# Designing a minibinder against a Streptomyces helix-turn-helix regulator

A proline sits at the heart of this site, where a loop gives way to a helix. Beside it are a second proline, a glutamine and a phenylalanine, with arginines all around. The target is a helix-turn-helix transcriptional regulator from Streptomyces, possibly just one domain of it.

Target sequence: MGLAERRRAVGYSQETLAHLLGVDRTTVGRWESGRVFPQPPQRRGLANALGLSLDELDCLPLGSRRPLGARPRNPRHRESPTR

The binder has 94 residues and meets the site with its third and fourth helices.

Starting design: SEYEELMEYLDELEKAVKEALKNGEGKKMLRLFIEAGERLIKYAKKKSAETAEDLKGFRKHIRKALENPESQRDYEQDSDYVLDMLREALEALQ

All structures and binding outcomes here are computed predictions, and none comes from an experiment. Each round mutates the parent sequence, the best binder so far, and only improvements are carried forward.

## The prolines and their neighbours

Round 1 tries Ser71Glu + Tyr75Leu, which is expected to reduce affinity. On binder helix 4, Ser71 rests against target Pro41, while Tyr75 hydrogen-bonds to target Gln39 and covers Pro40 and Pro41. Leucine cannot make that bond, but the variant has no reliable placement, and either mutation could be responsible.

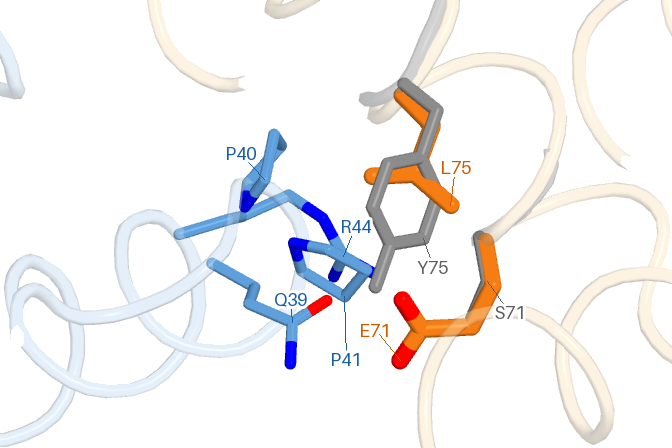
Ser71Glu + Tyr75Leu overlaid on the parent's pose near target Gln39, Pro40 and Pro41, with old side chains gray, new ones orange and target residues blue. The close-ups each come from a single predicted structure, whose polar contacts are dashed; a bond that most other predictions lack is treated as absent in the text.

In round 2, Arg87Lys leaves predicted affinity about the same. Binder Arg87, on helix 4, sits near the similarly charged target Arg71, whereas lysine makes no lasting contact. Binder Glu91 gains a salt bridge to that arginine, while binder Ser71 loses touch with target Pro41.

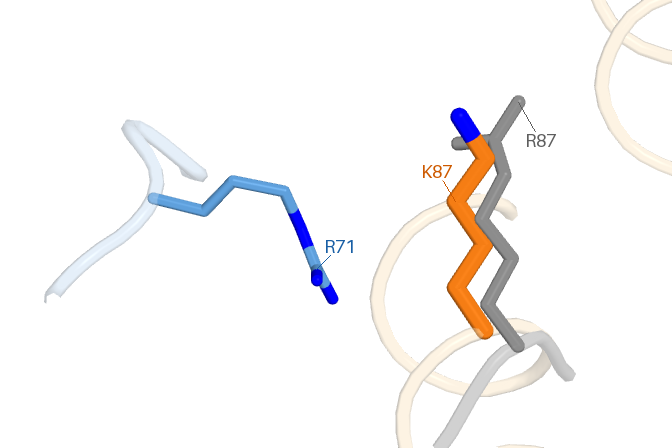
Arg87Lys beside target Arg71.

Round 3's Glu14Val + Phe58Asn is also expected to bind much like the parent. Binder position 14, on helix 1, has no steady target contact either way. On helix 3, Asn58 hydrogen-bonds to target Gln39, which phenylalanine only grazed. The pose shifts, and binder His61 takes over from Tyr75 in packing against that glutamine, so gains and losses may cancel.

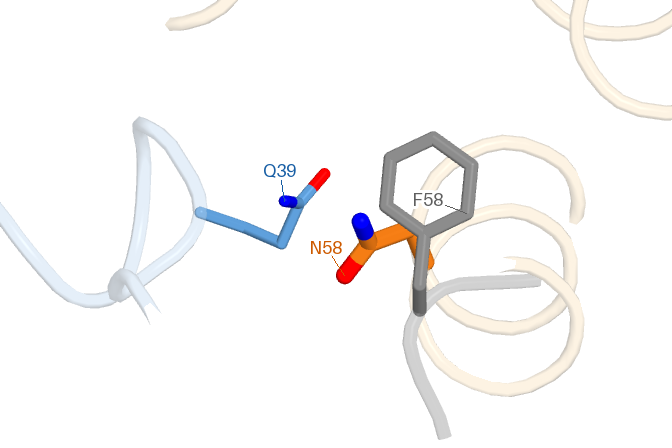
Phe58Asn beside target Gln39.

Round 4 makes Asp78Gln, which is expected to enhance affinity and joins the parent sequence. The aspartate on helix 4 touched target Pro40 and formed a salt bridge with target Arg43. In a shifted pose, glutamine hydrogen-bonds to Arg43 and the Pro40 backbone, lying against both residues and target Leu54. Its extra reach and ability to donate hydrogen bonds probably outweigh the lost charge pair.

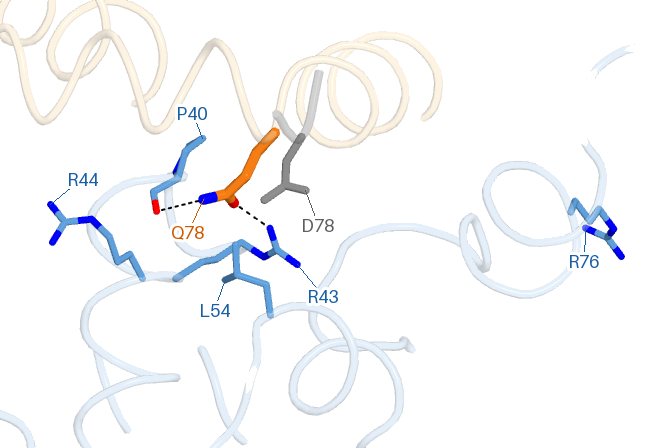
Asp78Gln among target Pro40, Arg43, Arg44 and Leu54.

## Along helix 4 and across to helix 3

Round 5, Tyr75His + Asp84Val, is expected to give a much weaker binder. Histidine is shorter than binder Tyr75 and may fail to span target Gln39 and the prolines, while binder Asp84 only brushes target His77 in this parent. With no dependable model of the complex, the cause stays open.

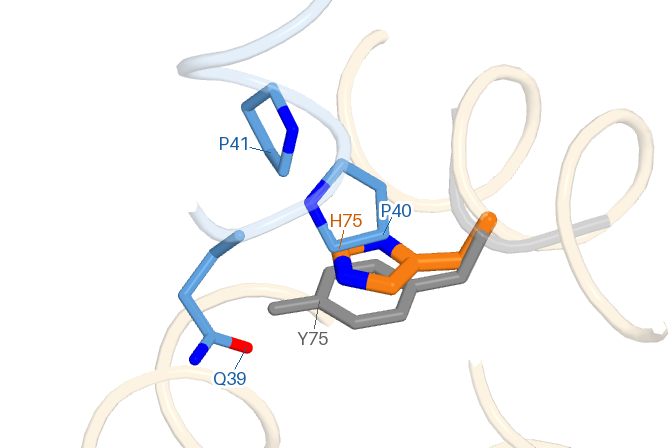
Tyr75His overlaid on the parent's pose, with target Gln39, Pro40 and Pro41.

Phe58Ala + Glu70Tyr, in round 6, is expected to reduce affinity sharply. Binder Phe58 hardly reaches target Gln39, but binder Glu70 forms a salt bridge with target Arg44 that tyrosine cannot reproduce. The variant cannot be placed with confidence. The lost charge may matter, as may removing a large ring from the binder's fold.

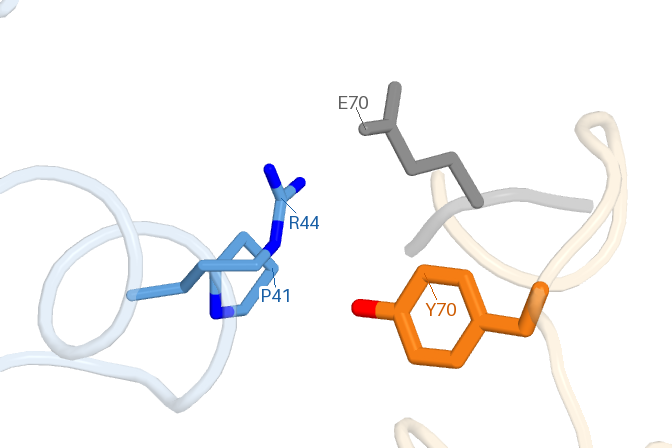
Glu70Tyr overlaid on the parent's pose, near target Pro41 and Arg44.

Round 7 combines Tyr75Leu + Glu88Ser, and predicted affinity falls steeply. In the parent, binder Glu88 lies against target Phe37 and Arg71 and pairs with target Arg66. Serine is short and neutral, and leucine again lacks the tyrosine's hydroxyl. No clear binding mode emerges to help separate their effects.

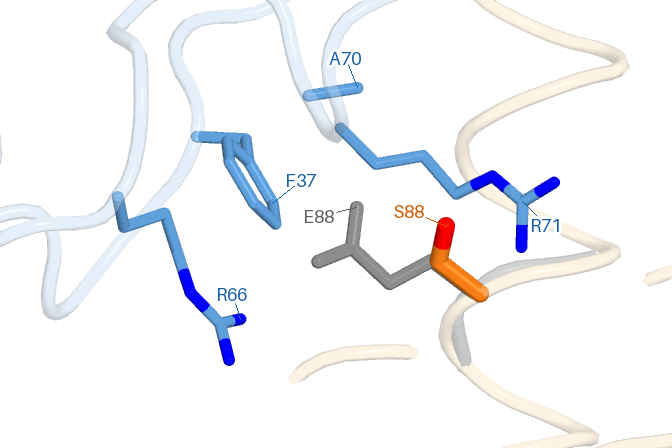
Glu88Ser overlaid on the parent's pose, with target Phe37, Arg66 and Arg71.

With Glu70Gln + Val82Phe, round 8 is expected to yield a far weaker binder. Glutamine removes the charge facing target Arg44, and phenylalanine may be too bulky where binder Val82 meets target Pro40. Both explanations are inferred from the parent, since the variant's pose is uncertain.

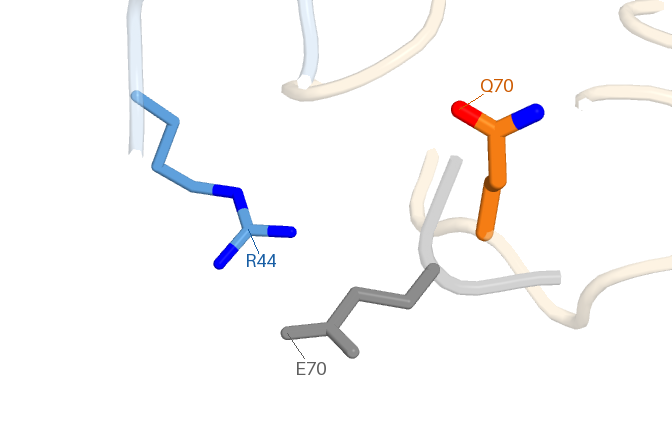
Glu70Gln overlaid on the parent's pose, facing target Arg44.

Round 9 tests Phe58Leu, with little expected effect on affinity. Either side chain merely skims target Gln39. The pose shifts, separating binder Tyr81 from target Gly69 and binder Glu88 from target Phe37, apparently at little cost.

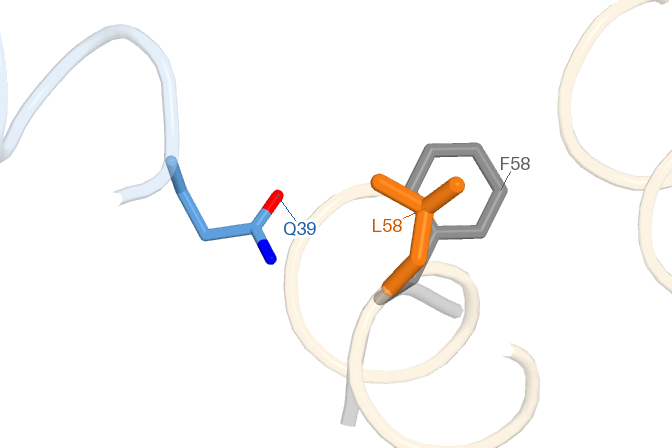
Phe58Leu next to target Gln39.

In round 10, Val82Ser + Glu88Asp is expected to reduce affinity greatly. Serine replaces the hydrophobic valine beside target Pro40, and aspartate shortens the acid that reaches target Arg66. No trustworthy pose results. Together with round 8, this hints that binder position 82 suits a compact hydrophobic residue, though neither round isolates it.

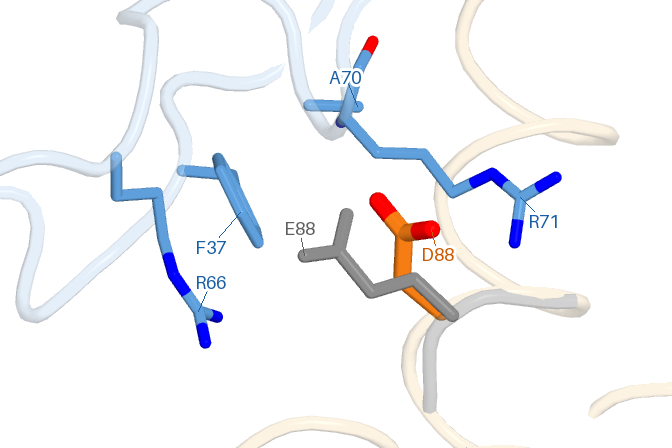
Glu88Asp overlaid on the parent's pose, near target Phe37, Arg66 and Arg71.

Ser71Trp, in round 11, is expected to be neither a stronger nor a weaker binder. Tryptophan settles against target Pro41, which serine scarcely reached, while binder Glu88 loses contact with target Phe37. Aromatic rings often pair well with proline, but no net benefit appears here, and the parent keeps serine.

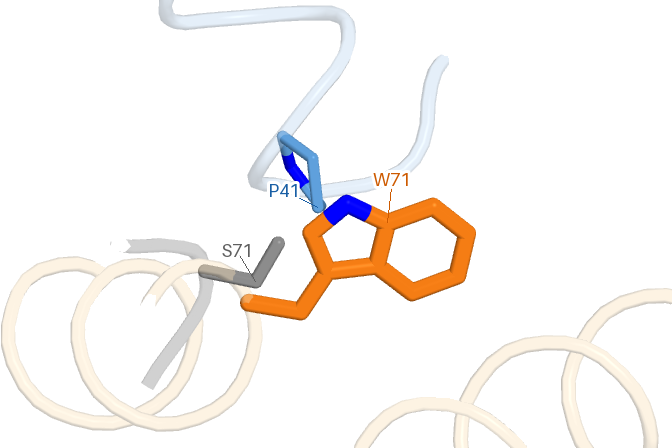
Ser71Trp beside target Pro41.

Round 12 introduces Tyr75Asp, and the expected loss of affinity is large. The complex is no longer reliably modelled, and this time a single mutation is responsible. A short, charged aspartate probably cannot cover target Pro40 and Pro41 while reaching Gln39 as tyrosine does, which also fits the variants carrying leucine and histidine.

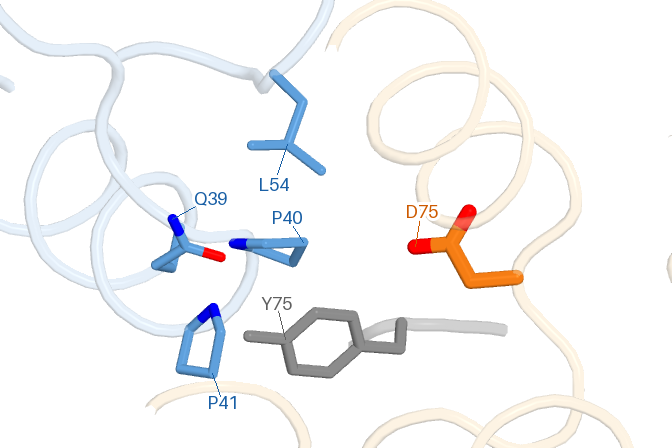
Tyr75Asp overlaid on the parent's pose, with target Gln39, Pro40 and Pro41.

## The loop around target Phe37

Round 13 brings His61Ser + Ala89Leu, which is expected to enhance affinity substantially, and both enter the parent sequence. On helix 3, serine keeps histidine's contact with target Gln39. On helix 4, leucine reaches target Phe37, where alanine had no stable contact, and binder Tyr81 trades target Gly69 for Leu68. Burying more of the phenylalanine ring is a plausible explanation, but the credit belongs to the pair.

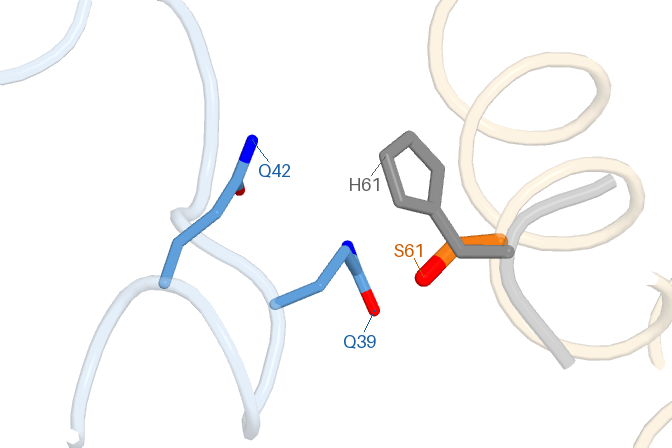
His61Ser near target Gln39 and Gln42.

Asp54Glu + Ser71Trp, in round 14, is expected to make a stronger binder, and both are carried forward. Binder Asp54 on helix 3 only brushed the loop, whereas the longer glutamate lies against target Val36 and hydrogen-bonds to the Phe37 backbone. Tryptophan again covers target Pro41. Its neutral result in round 11 points toward the glutamate, although that test used a different parent.

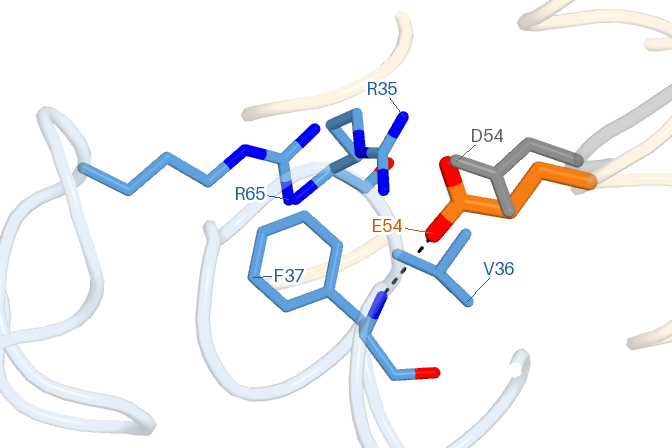
Asp54Glu alongside target Arg35, Val36, Phe37 and Arg65.

Round 15 tries Glu54Gln + Glu88Ala, and predicted affinity holds steady, so the parent stays. In a shifted pose, glutamine keeps the loop contacts and adds a hydrogen bond to the backbone of target Arg35. Alanine still touches target Phe37 but gives up salt bridges to target Arg66 and Arg71. Those bridges may be dispensable, or the glutamine may compensate.

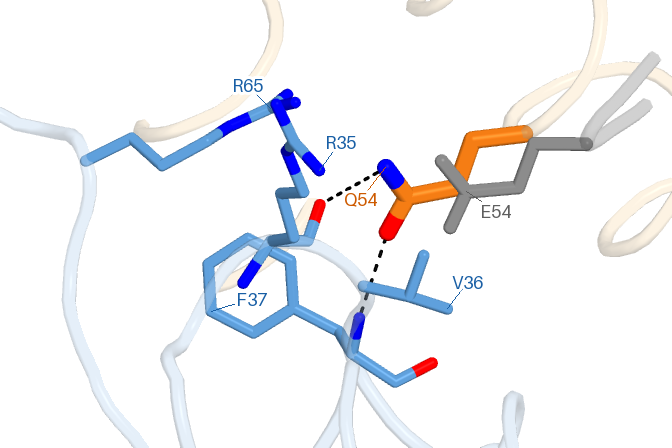
Glu54Gln alongside target Arg35, Val36 and Phe37.

## Helix 4, from target Arg44 to Phe37

Round 16's Glu70Val + Gln78Ile is expected to reduce affinity severely. These hydrophobic side chains can supply neither binder Glu70's salt bridge to target Arg44 nor binder Gln78's hydrogen bonds to target Pro40 and Arg43. Either loss could explain why the variant finds no convincing pose.

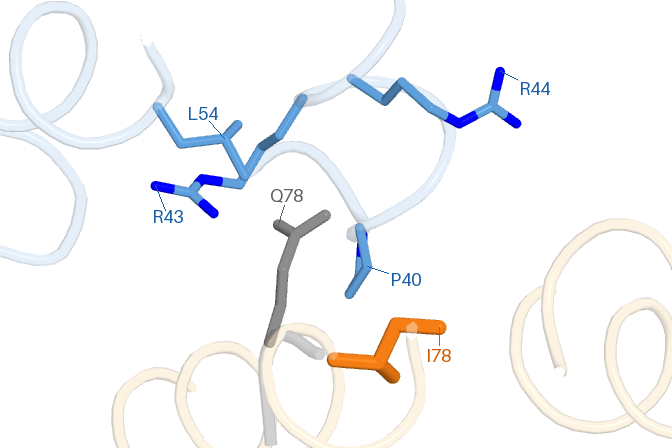
Gln78Ile overlaid on the parent's pose, among target Pro40, Arg43 and Leu54.

In round 17, Asp74Pro + Asp84Glu is expected to produce a weaker binder. Binder position 74 still touches the target prolines, but both it and binder Glu70 lose their salt bridges to target Arg44 as the pose shifts. Proline may also distort the helix. Binder Asp84 had a backbone hydrogen bond with target Arg71, which glutamate only grazes.

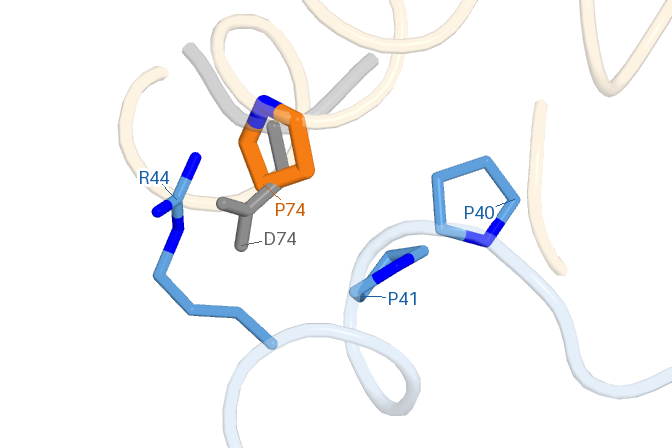
Asp74Pro facing target Pro40, Pro41 and Arg44.

Met85Phe, in round 18, makes no appreciable difference to expected affinity and is not kept. Both side chains rest against target Phe37, suggesting that either supplies enough hydrophobic surface.

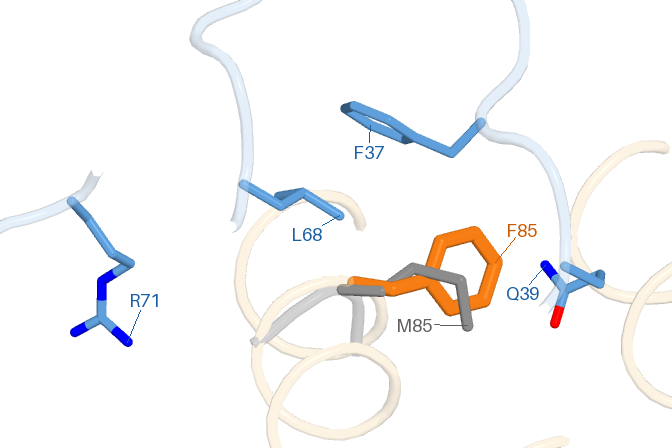
Met85Phe near target Phe37, Gln39 and Leu68.

## The whole interface

The best design comes from round 14 and carries Asp54Glu + His61Ser + Ser71Trp + Asp78Gln + Ala89Leu. Its interface is confidently modelled, and it is expected to be a much stronger binder than the start.

Final design: SEYEELMEYLDELEKAVKEALKNGEGKKMLRLFIEAGERLIKYAKKKSAETAEELKGFRKSIRKALENPEWQRDYEQQSDYVLDMLRELLEALQ

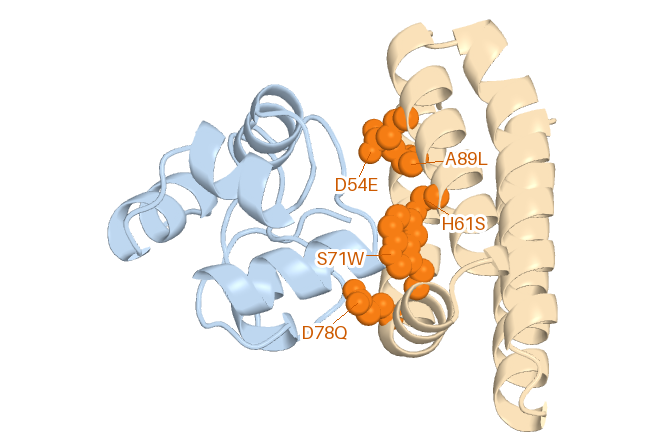
The final complex, with the target pale blue, the binder pale orange and side chains that differ from the start as orange spheres.

The predictions favor a binder that covers the target's prolines while hydrogen-bonding around them. The clearest evidence supports tyrosine at binder position 75 and glutamine at 78. Paired mutations also suggest keeping a compact valine at 82 and acids at 70 and 74, facing target Arg44. At the loop, the favored design sets hydrophobic side chains at binder positions 85 and 89 against target Phe37, with a small serine at 61 and a polar residue at 54 long enough to reach the target backbone.

The predictions argue against replacing binder Tyr75 and, less directly, against removing those acids, making position 78 hydrophobic, putting a bulky or polar residue at 82, or placing proline at 74. Binder positions 58, 71 and 87 appear more tolerant, each accepting a single mutation with little change in expected affinity.